Interviewer: What is the target, and where does the antibody sit on it?

Designer: It is a DUF6894 domain-containing protein from Bradyrhizobium sp., possibly just one domain. The site spans a helix, nearby strands and acidic loops. Every structure here, and every gain, loss or tie, is a computational estimate rather than a measurement.

Interviewer: The target sequence is: MPRYFFNVYHDRALIDDEGEELPDKHTAWKEATMTTGQMLQSMDGSFLPGTEWRLEVTDEFANPLYVIHVIAEKPR

The starting antibody Fv, numbered sequentially along each chain, is: VH: QVQLQQPGSELVRPGASVKLSCKASGYDFTKLYFHWVKQRPGQGLEWIGNIYVKNGNTNYNEKFKRKATLTVDTSSNTAYMELSSLTSEDSAVYFCTVSLSEYWGQGTSVTVSS VL: DVVMTQTPLSLPVSLGDQASISCRSSQSLPPEQVLLFFHWYLQKPGQSPKLLIYKISNRASGVPDRFSGSGSGTDFTLKISRVEAEDLGVYFCSQRLDHLVTFGGGTKLEIK

Does heavy-chain p.Tyr33Glu help or harm predicted binding?

Designer: It harms it. Tyr33 lies against target Asp17 from CDR-H1. The mutant has no reliable pose, but placing one acid beside another plausibly causes repulsion.

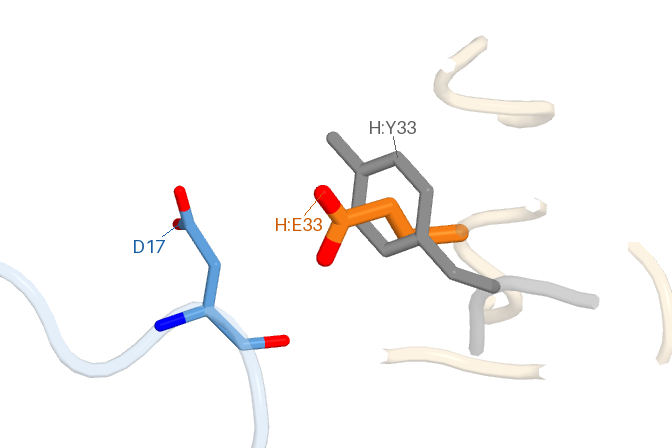
Heavy-chain p.Tyr33Glu near target Asp17, with old side chains gray, new ones orange and target residues blue. Only one of the repeated predictions is pictured each time, with dashes for its possible hydrogen bonds; some don't hold up in repeat predictions, and the text doesn't count them.

Interviewer: How is affinity affected by heavy-chain p.Tyr27Val and p.Tyr33Glu with light-chain p.Pro31Ile and p.Asn58Asp?

Designer: Predicted affinity decreases. In the starting design, Tyr27 hydrogen-bonds to target Glu60, Pro31 meets target Met39, and Asn58 grazes target Glu31 and Met34. The new pose is uncertain, and p.Tyr33Glu already loses alone, so the others cannot be judged.

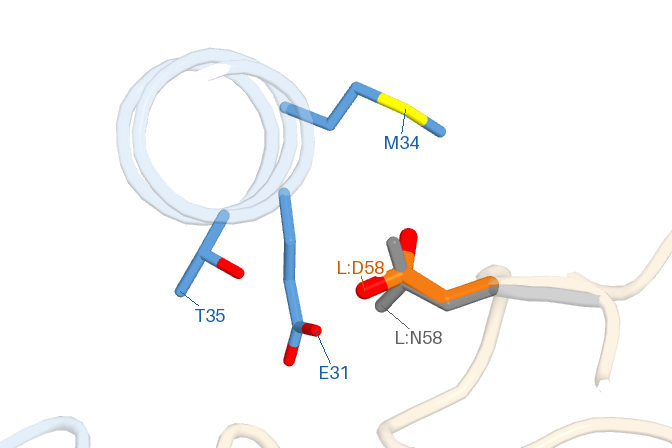
Light-chain p.Asn58Asp, laid onto the earlier pose, near target Glu31, Met34 and Thr35.

Interviewer: Is the antibody a worse binder with heavy-chain p.Tyr33Lys?

Designer: No, it is predicted to bind about the same. Lysine should suit target Asp17 better than glutamate does, though no dependable pose shows them pairing.

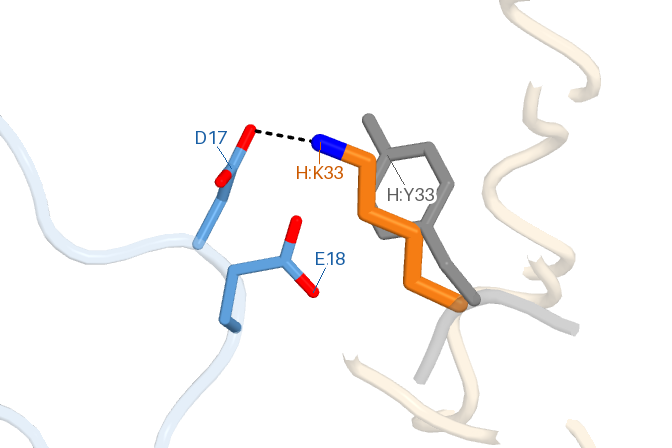
Heavy-chain p.Tyr33Lys near target Asp17 and Glu18.

Interviewer: Take heavy-chain p.Thr30Ile and p.Tyr33Lys with light-chain p.Gln33Ala and p.Leu35Phe. Stronger or weaker?

Designer: Neither, by prediction. Thr30 has no steady contact to lose, whereas Gln33 rests on target Leu14, and Leu35 on target Gln38 and Met39. Their replacements cannot be placed reliably.

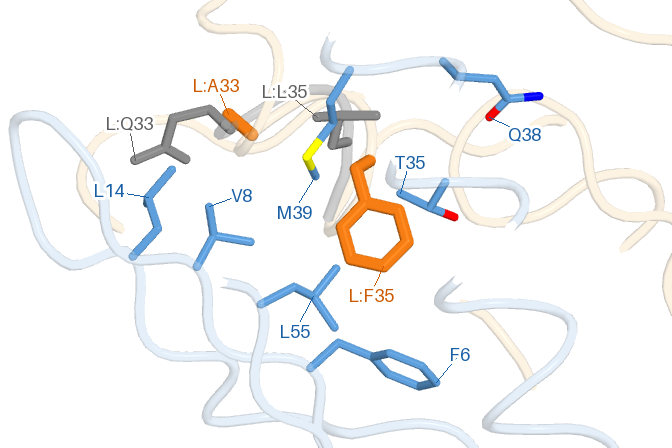
Light-chain p.Leu35Phe and p.Gln33Ala near target Leu14, Gln38 and Met39.

Interviewer: Does binding rise after light-chain p.Leu36Phe?

Designer: No, predicted binding falls. Leu36, in CDR-L1, nestles against target Phe6, Val8 and Leu14. A rigid ring may fit that hydrophobic patch poorly, though the mutant's pose is unresolved.

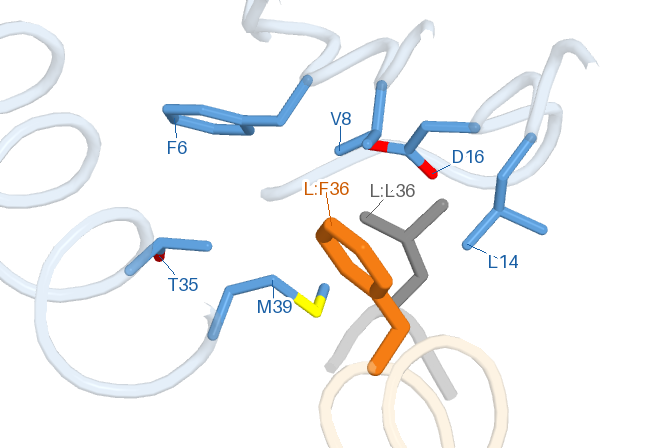
Light-chain p.Leu36Phe near target Phe6, Val8 and Leu14.

Interviewer: Is light-chain p.Asn58Arg an upgrade?

Designer: Yes, a predicted upgrade, and it becomes the best design so far. Asparagine only skims the target helix from CDR-L2. Arginine forms a salt bridge with target Glu31, lies along Met34 and hydrogen-bonds to Gln38, so reach and charge probably both help. Light-chain Tyr54 shifts its hydrogen bond from target Glu31 to Glu20.

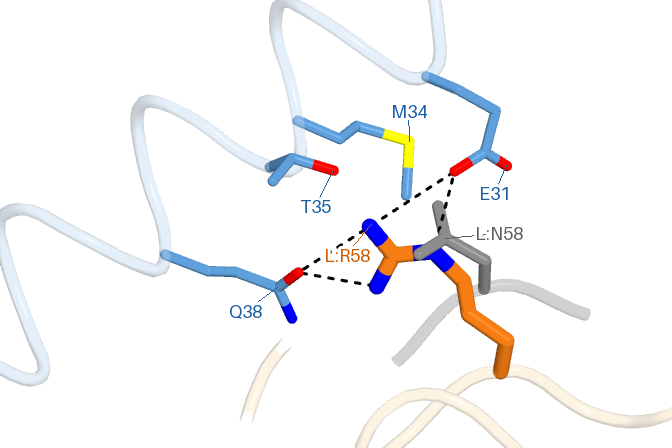
Light-chain p.Asn58Arg near target Glu31, Met34 and Gln38.

Interviewer: Does heavy-chain p.Leu32Ile with light-chain p.Pro31Asp, p.Tyr54Leu and p.Ser57Val help or harm?

Designer: It harms predicted binding. Ile32 loses leucine's contacts with target Arg3 and Phe5, Asp31 loosens proline's hold on target Ser42 and Met43, and Leu54 cannot hydrogen-bond to target Glu20. Val57, like serine, just brushes target Gln38. The blame may be shared.

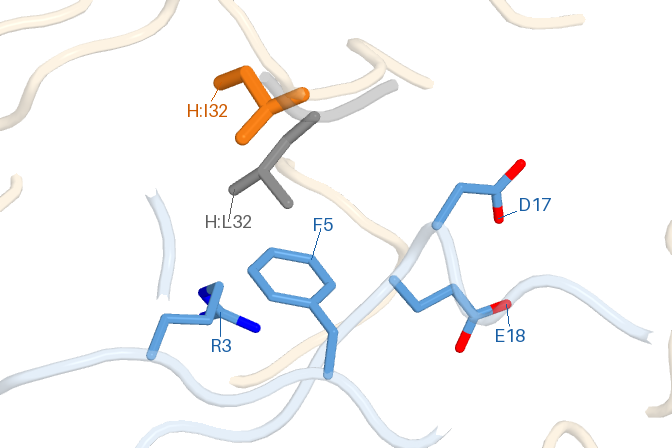
Heavy-chain p.Leu32Ile near target Arg3 and Phe5.

Interviewer: Evaluate heavy-chain p.Asp28Thr, p.Phe29Tyr, p.Thr30Ile and p.Tyr33Lys together.

Designer: Predicted affinity increases, and all four are carried forward. Lys33 adds a salt bridge to the existing contact with target Asp17, which heavy-chain Tyr52 now hydrogen-bonds to as well. Tyr29 newly reaches target Glu60, while positions 28 and 30 still make no steady contact. Lys33 alone ties on the starting design, so the credit belongs to the group.

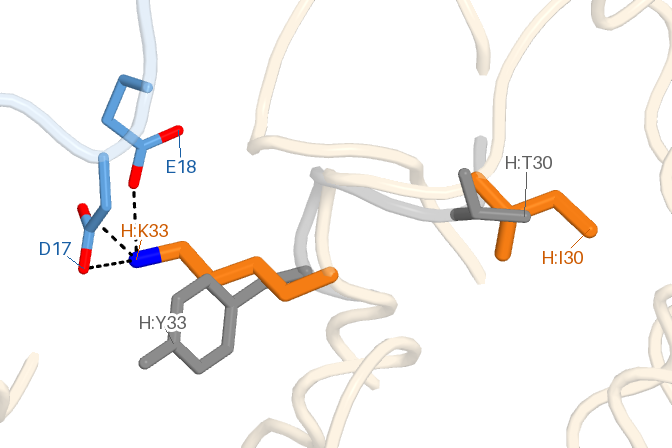
Heavy-chain p.Tyr33Lys and p.Thr30Ile, with target Asp17 and Glu18.

Interviewer: Does light-chain p.Phe37Tyr make a worse binder than the best design so far?

Designer: Yes, in the prediction. Phe37 touches target Leu14 and Glu18. Tyrosine keeps Glu18 and hydrogen-bonds to target Asp16, but leaves Leu14. Perhaps the new bond does not repay the cost of stripping water from the polar groups.

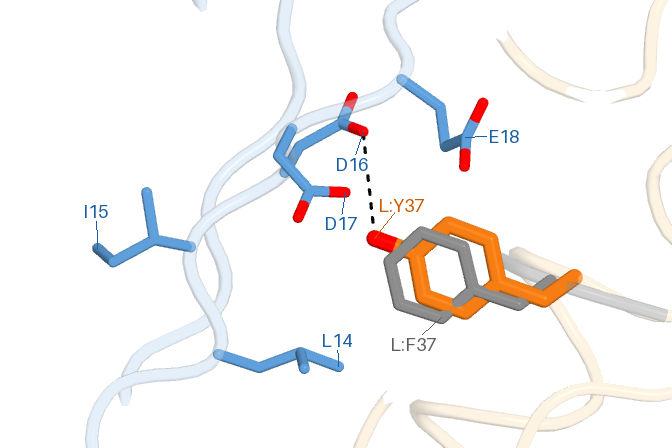
Light-chain p.Phe37Tyr near target Leu14, Asp16 and Glu18.

Interviewer: Stronger or weaker with heavy-chain p.Leu32Lys, p.Ser99Thr and p.Ser101Gly plus light-chain p.Tyr54Asn?

Designer: Weaker, as modelled. Positions 32 and 101 lose faint contacts, and position 99 moves from target Glu18 to Arg3. Asn54 gives up tyrosine's packing and hydrogen bond with target Glu20, a plausible cost that this mutant does not isolate.

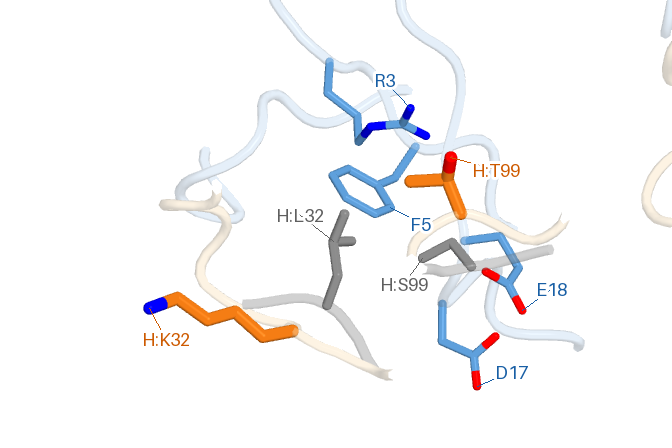
Heavy-chain p.Ser99Thr and p.Leu32Lys near target Arg3 and Glu18.

Interviewer: Does binding rise with heavy-chain p.Tyr103Ser and light-chain p.Pro31Asn, p.Gln33Met and p.Arg58Leu?

Designer: No, predicted binding falls steeply. Ser103, in CDR-H3, loses tyrosine's hydrogen bond and packing with target Glu21. Leu58 still touches the helix but forfeits the salt bridge to target Glu31 and hydrogen bonds to Thr35 and Gln38. Asn31 loses target Met43, while Met33 keeps target Leu14. The lost polar anchors are likely, though unproven, causes.

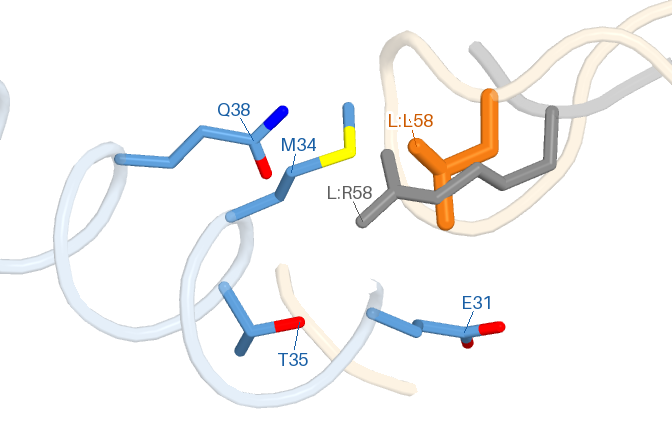
Light-chain p.Arg58Leu near target Glu31, Met34, Thr35 and Gln38.

Interviewer: Is heavy-chain p.Leu100Gly an upgrade?

Designer: Yes, it is a computed upgrade, and it stays. Leucine has no steady contact, and glycine only grazes target Arg3 and Glu18. However, nearby heavy-chain Glu102 regains a salt bridge with Arg3. Extra room or backbone freedom may let CDR-H3 settle better.

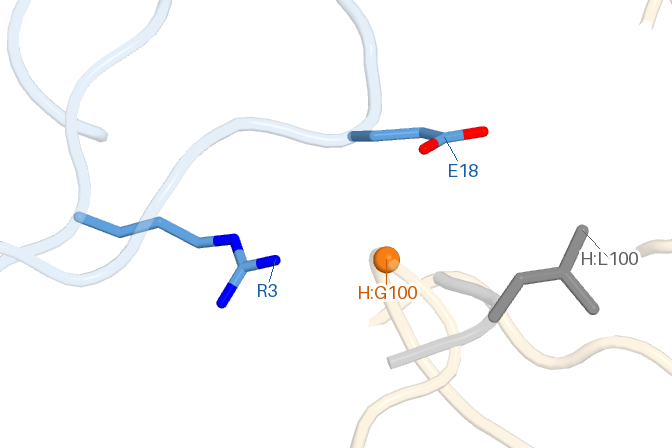
Heavy-chain p.Leu100Gly near target Arg3 and Glu18.

Interviewer: Does light-chain p.Arg96Asn help or harm?

Designer: Neither, really, in the model, so arginine remains. This CDR-L3 swap trades salt bridges with target Asp17 and Glu18 for glancing contact. The contacts do not explain the tie.

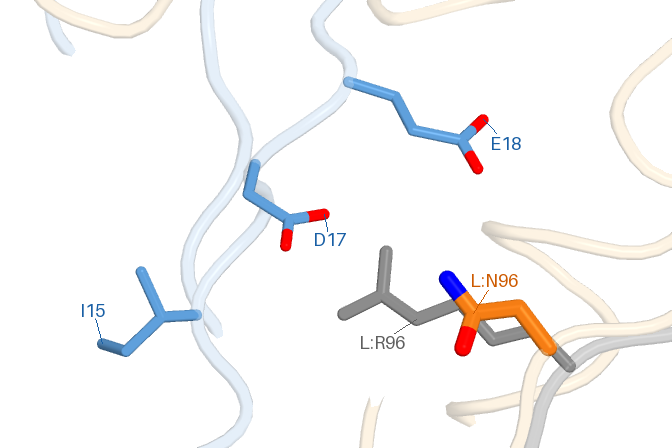
Light-chain p.Arg96Asn near target Asp17 and Glu18.

Interviewer: What happens to affinity with heavy-chain p.Tyr27Phe and p.Tyr52Ser plus light-chain p.Gln33Tyr and p.Tyr54Lys?

Designer: No discernible effect is predicted. Ser52 loses target Asp17, while framework Lys54 replaces a hydrogen bond to target Glu20 with a salt bridge. Position 27 stays out of contact, and light-chain Tyr33 keeps target Leu14. Gains and losses may cancel.

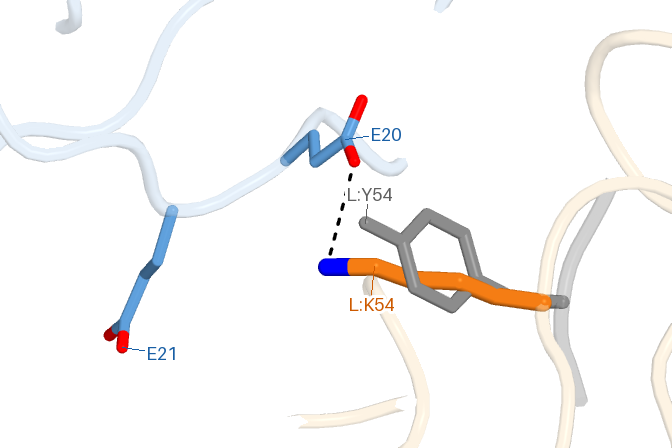
Light-chain p.Tyr54Lys near target Glu20 and Glu21.

Interviewer: Is the antibody a worse binder after light-chain p.Leu35Gly?

Designer: No, predicted binding is about the same. Most contact with target Gln38 and Met39 disappears, suggesting that leucine's packing there is dispensable.

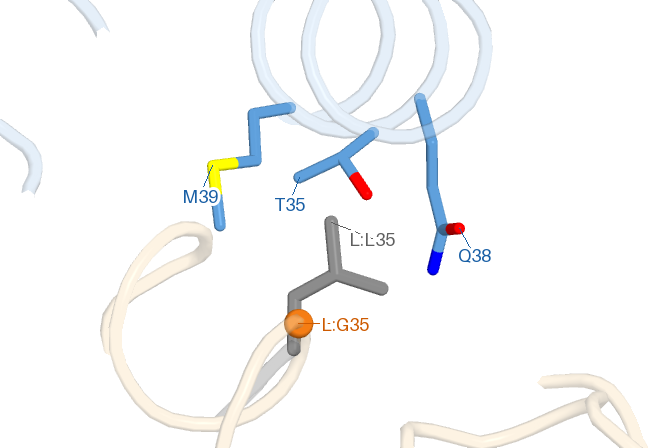
Light-chain p.Leu35Gly near target Gln38 and Met39.

Interviewer: And light-chain p.Leu35Trp, stronger or weaker?

Designer: Weaker, the model says. Tryptophan keeps target Met39 but loses Gln38. Light-chain Leu36 also leaves Met39, light-chain Lys55 loses its salt bridge to target Glu31, and heavy-chain Tyr103 stops packing against target Glu21. With glycine tolerated, so large a ring may be displacing the interface.

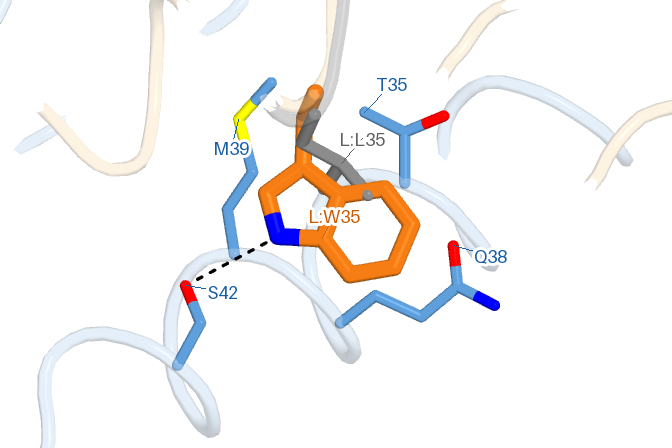
Light-chain p.Leu35Trp near target Gln38 and Met39.

Interviewer: Does binding rise after heavy-chain p.Gly100Gln?

Designer: No, it is predicted to fall sharply. Glutamine adds packing with target Glu18 and a hydrogen bond to the backbone of target Gly19. Yet light-chain Glu32 loses its hydrogen bond to target Trp53, and light-chain Leu36 loses target Met39. Glycine outperforms both leucine and glutamine, so this position seems to need smallness or flexibility.

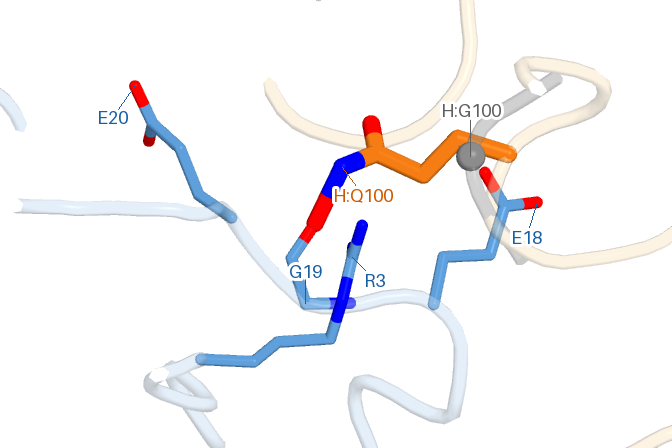
Heavy-chain p.Gly100Gln near target Glu18 and Gly19.

Interviewer: Which design is best overall?

Designer: It carries light-chain p.Asn58Arg and heavy-chain p.Asp28Thr, p.Phe29Tyr, p.Thr30Ile, p.Tyr33Lys and p.Leu100Gly. It is predicted to bind far better than the start, with moderate confidence in the interface.

Its sequence is: VH: QVQLQQPGSELVRPGASVKLSCKASGYTYIKLKFHWVKQRPGQGLEWIGNIYVKNGNTNYNEKFKRKATLTVDTSSNTAYMELSSLTSEDSAVYFCTVSGSEYWGQGTSVTVSS VL: DVVMTQTPLSLPVSLGDQASISCRSSQSLPPEQVLLFFHWYLQKPGQSPKLLIYKISRRASGVPDRFSGSGSGTDFTLKISRVEAEDLGVYFCSQRLDHLVTFGGGTKLEIK

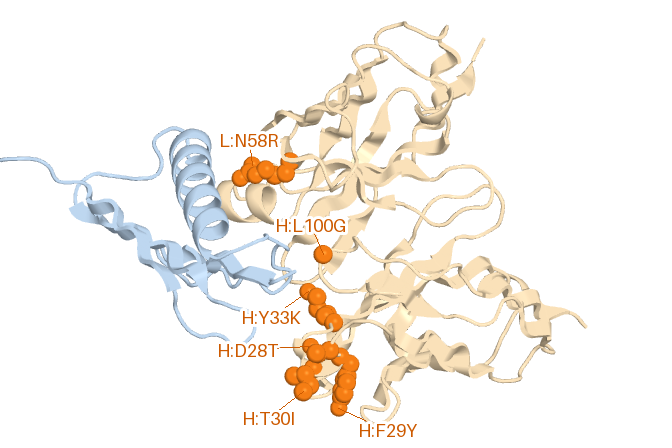
The final complex, with the target pale blue, the antibody pale orange and changed side chains as orange spheres.

Interviewer: What does this target want from a binder?

Designer: The predictions favor positive charges and hydrogen-bond donors facing its acids. Light-chain Arg58 at target Glu31 is the clearest case. The modelled interface also pairs heavy-chain Lys33 with target Asp17, heavy-chain Tyr103 with target Glu21, and light-chain Tyr54 and Lys55 with target Glu20. Not every salt bridge matters, as light-chain Arg96 shows.

They also favor light-chain Leu36 and Phe37 by the target's hydrophobic patch and adjoining loop, and glycine at heavy-chain 100, where the neighboring Glu102 can reach target Arg3. They disfavor glutamate at heavy-chain 33, long side chains at heavy-chain 100, and tryptophan, phenylalanine and tyrosine at light-chain 35, 36 and 37 respectively.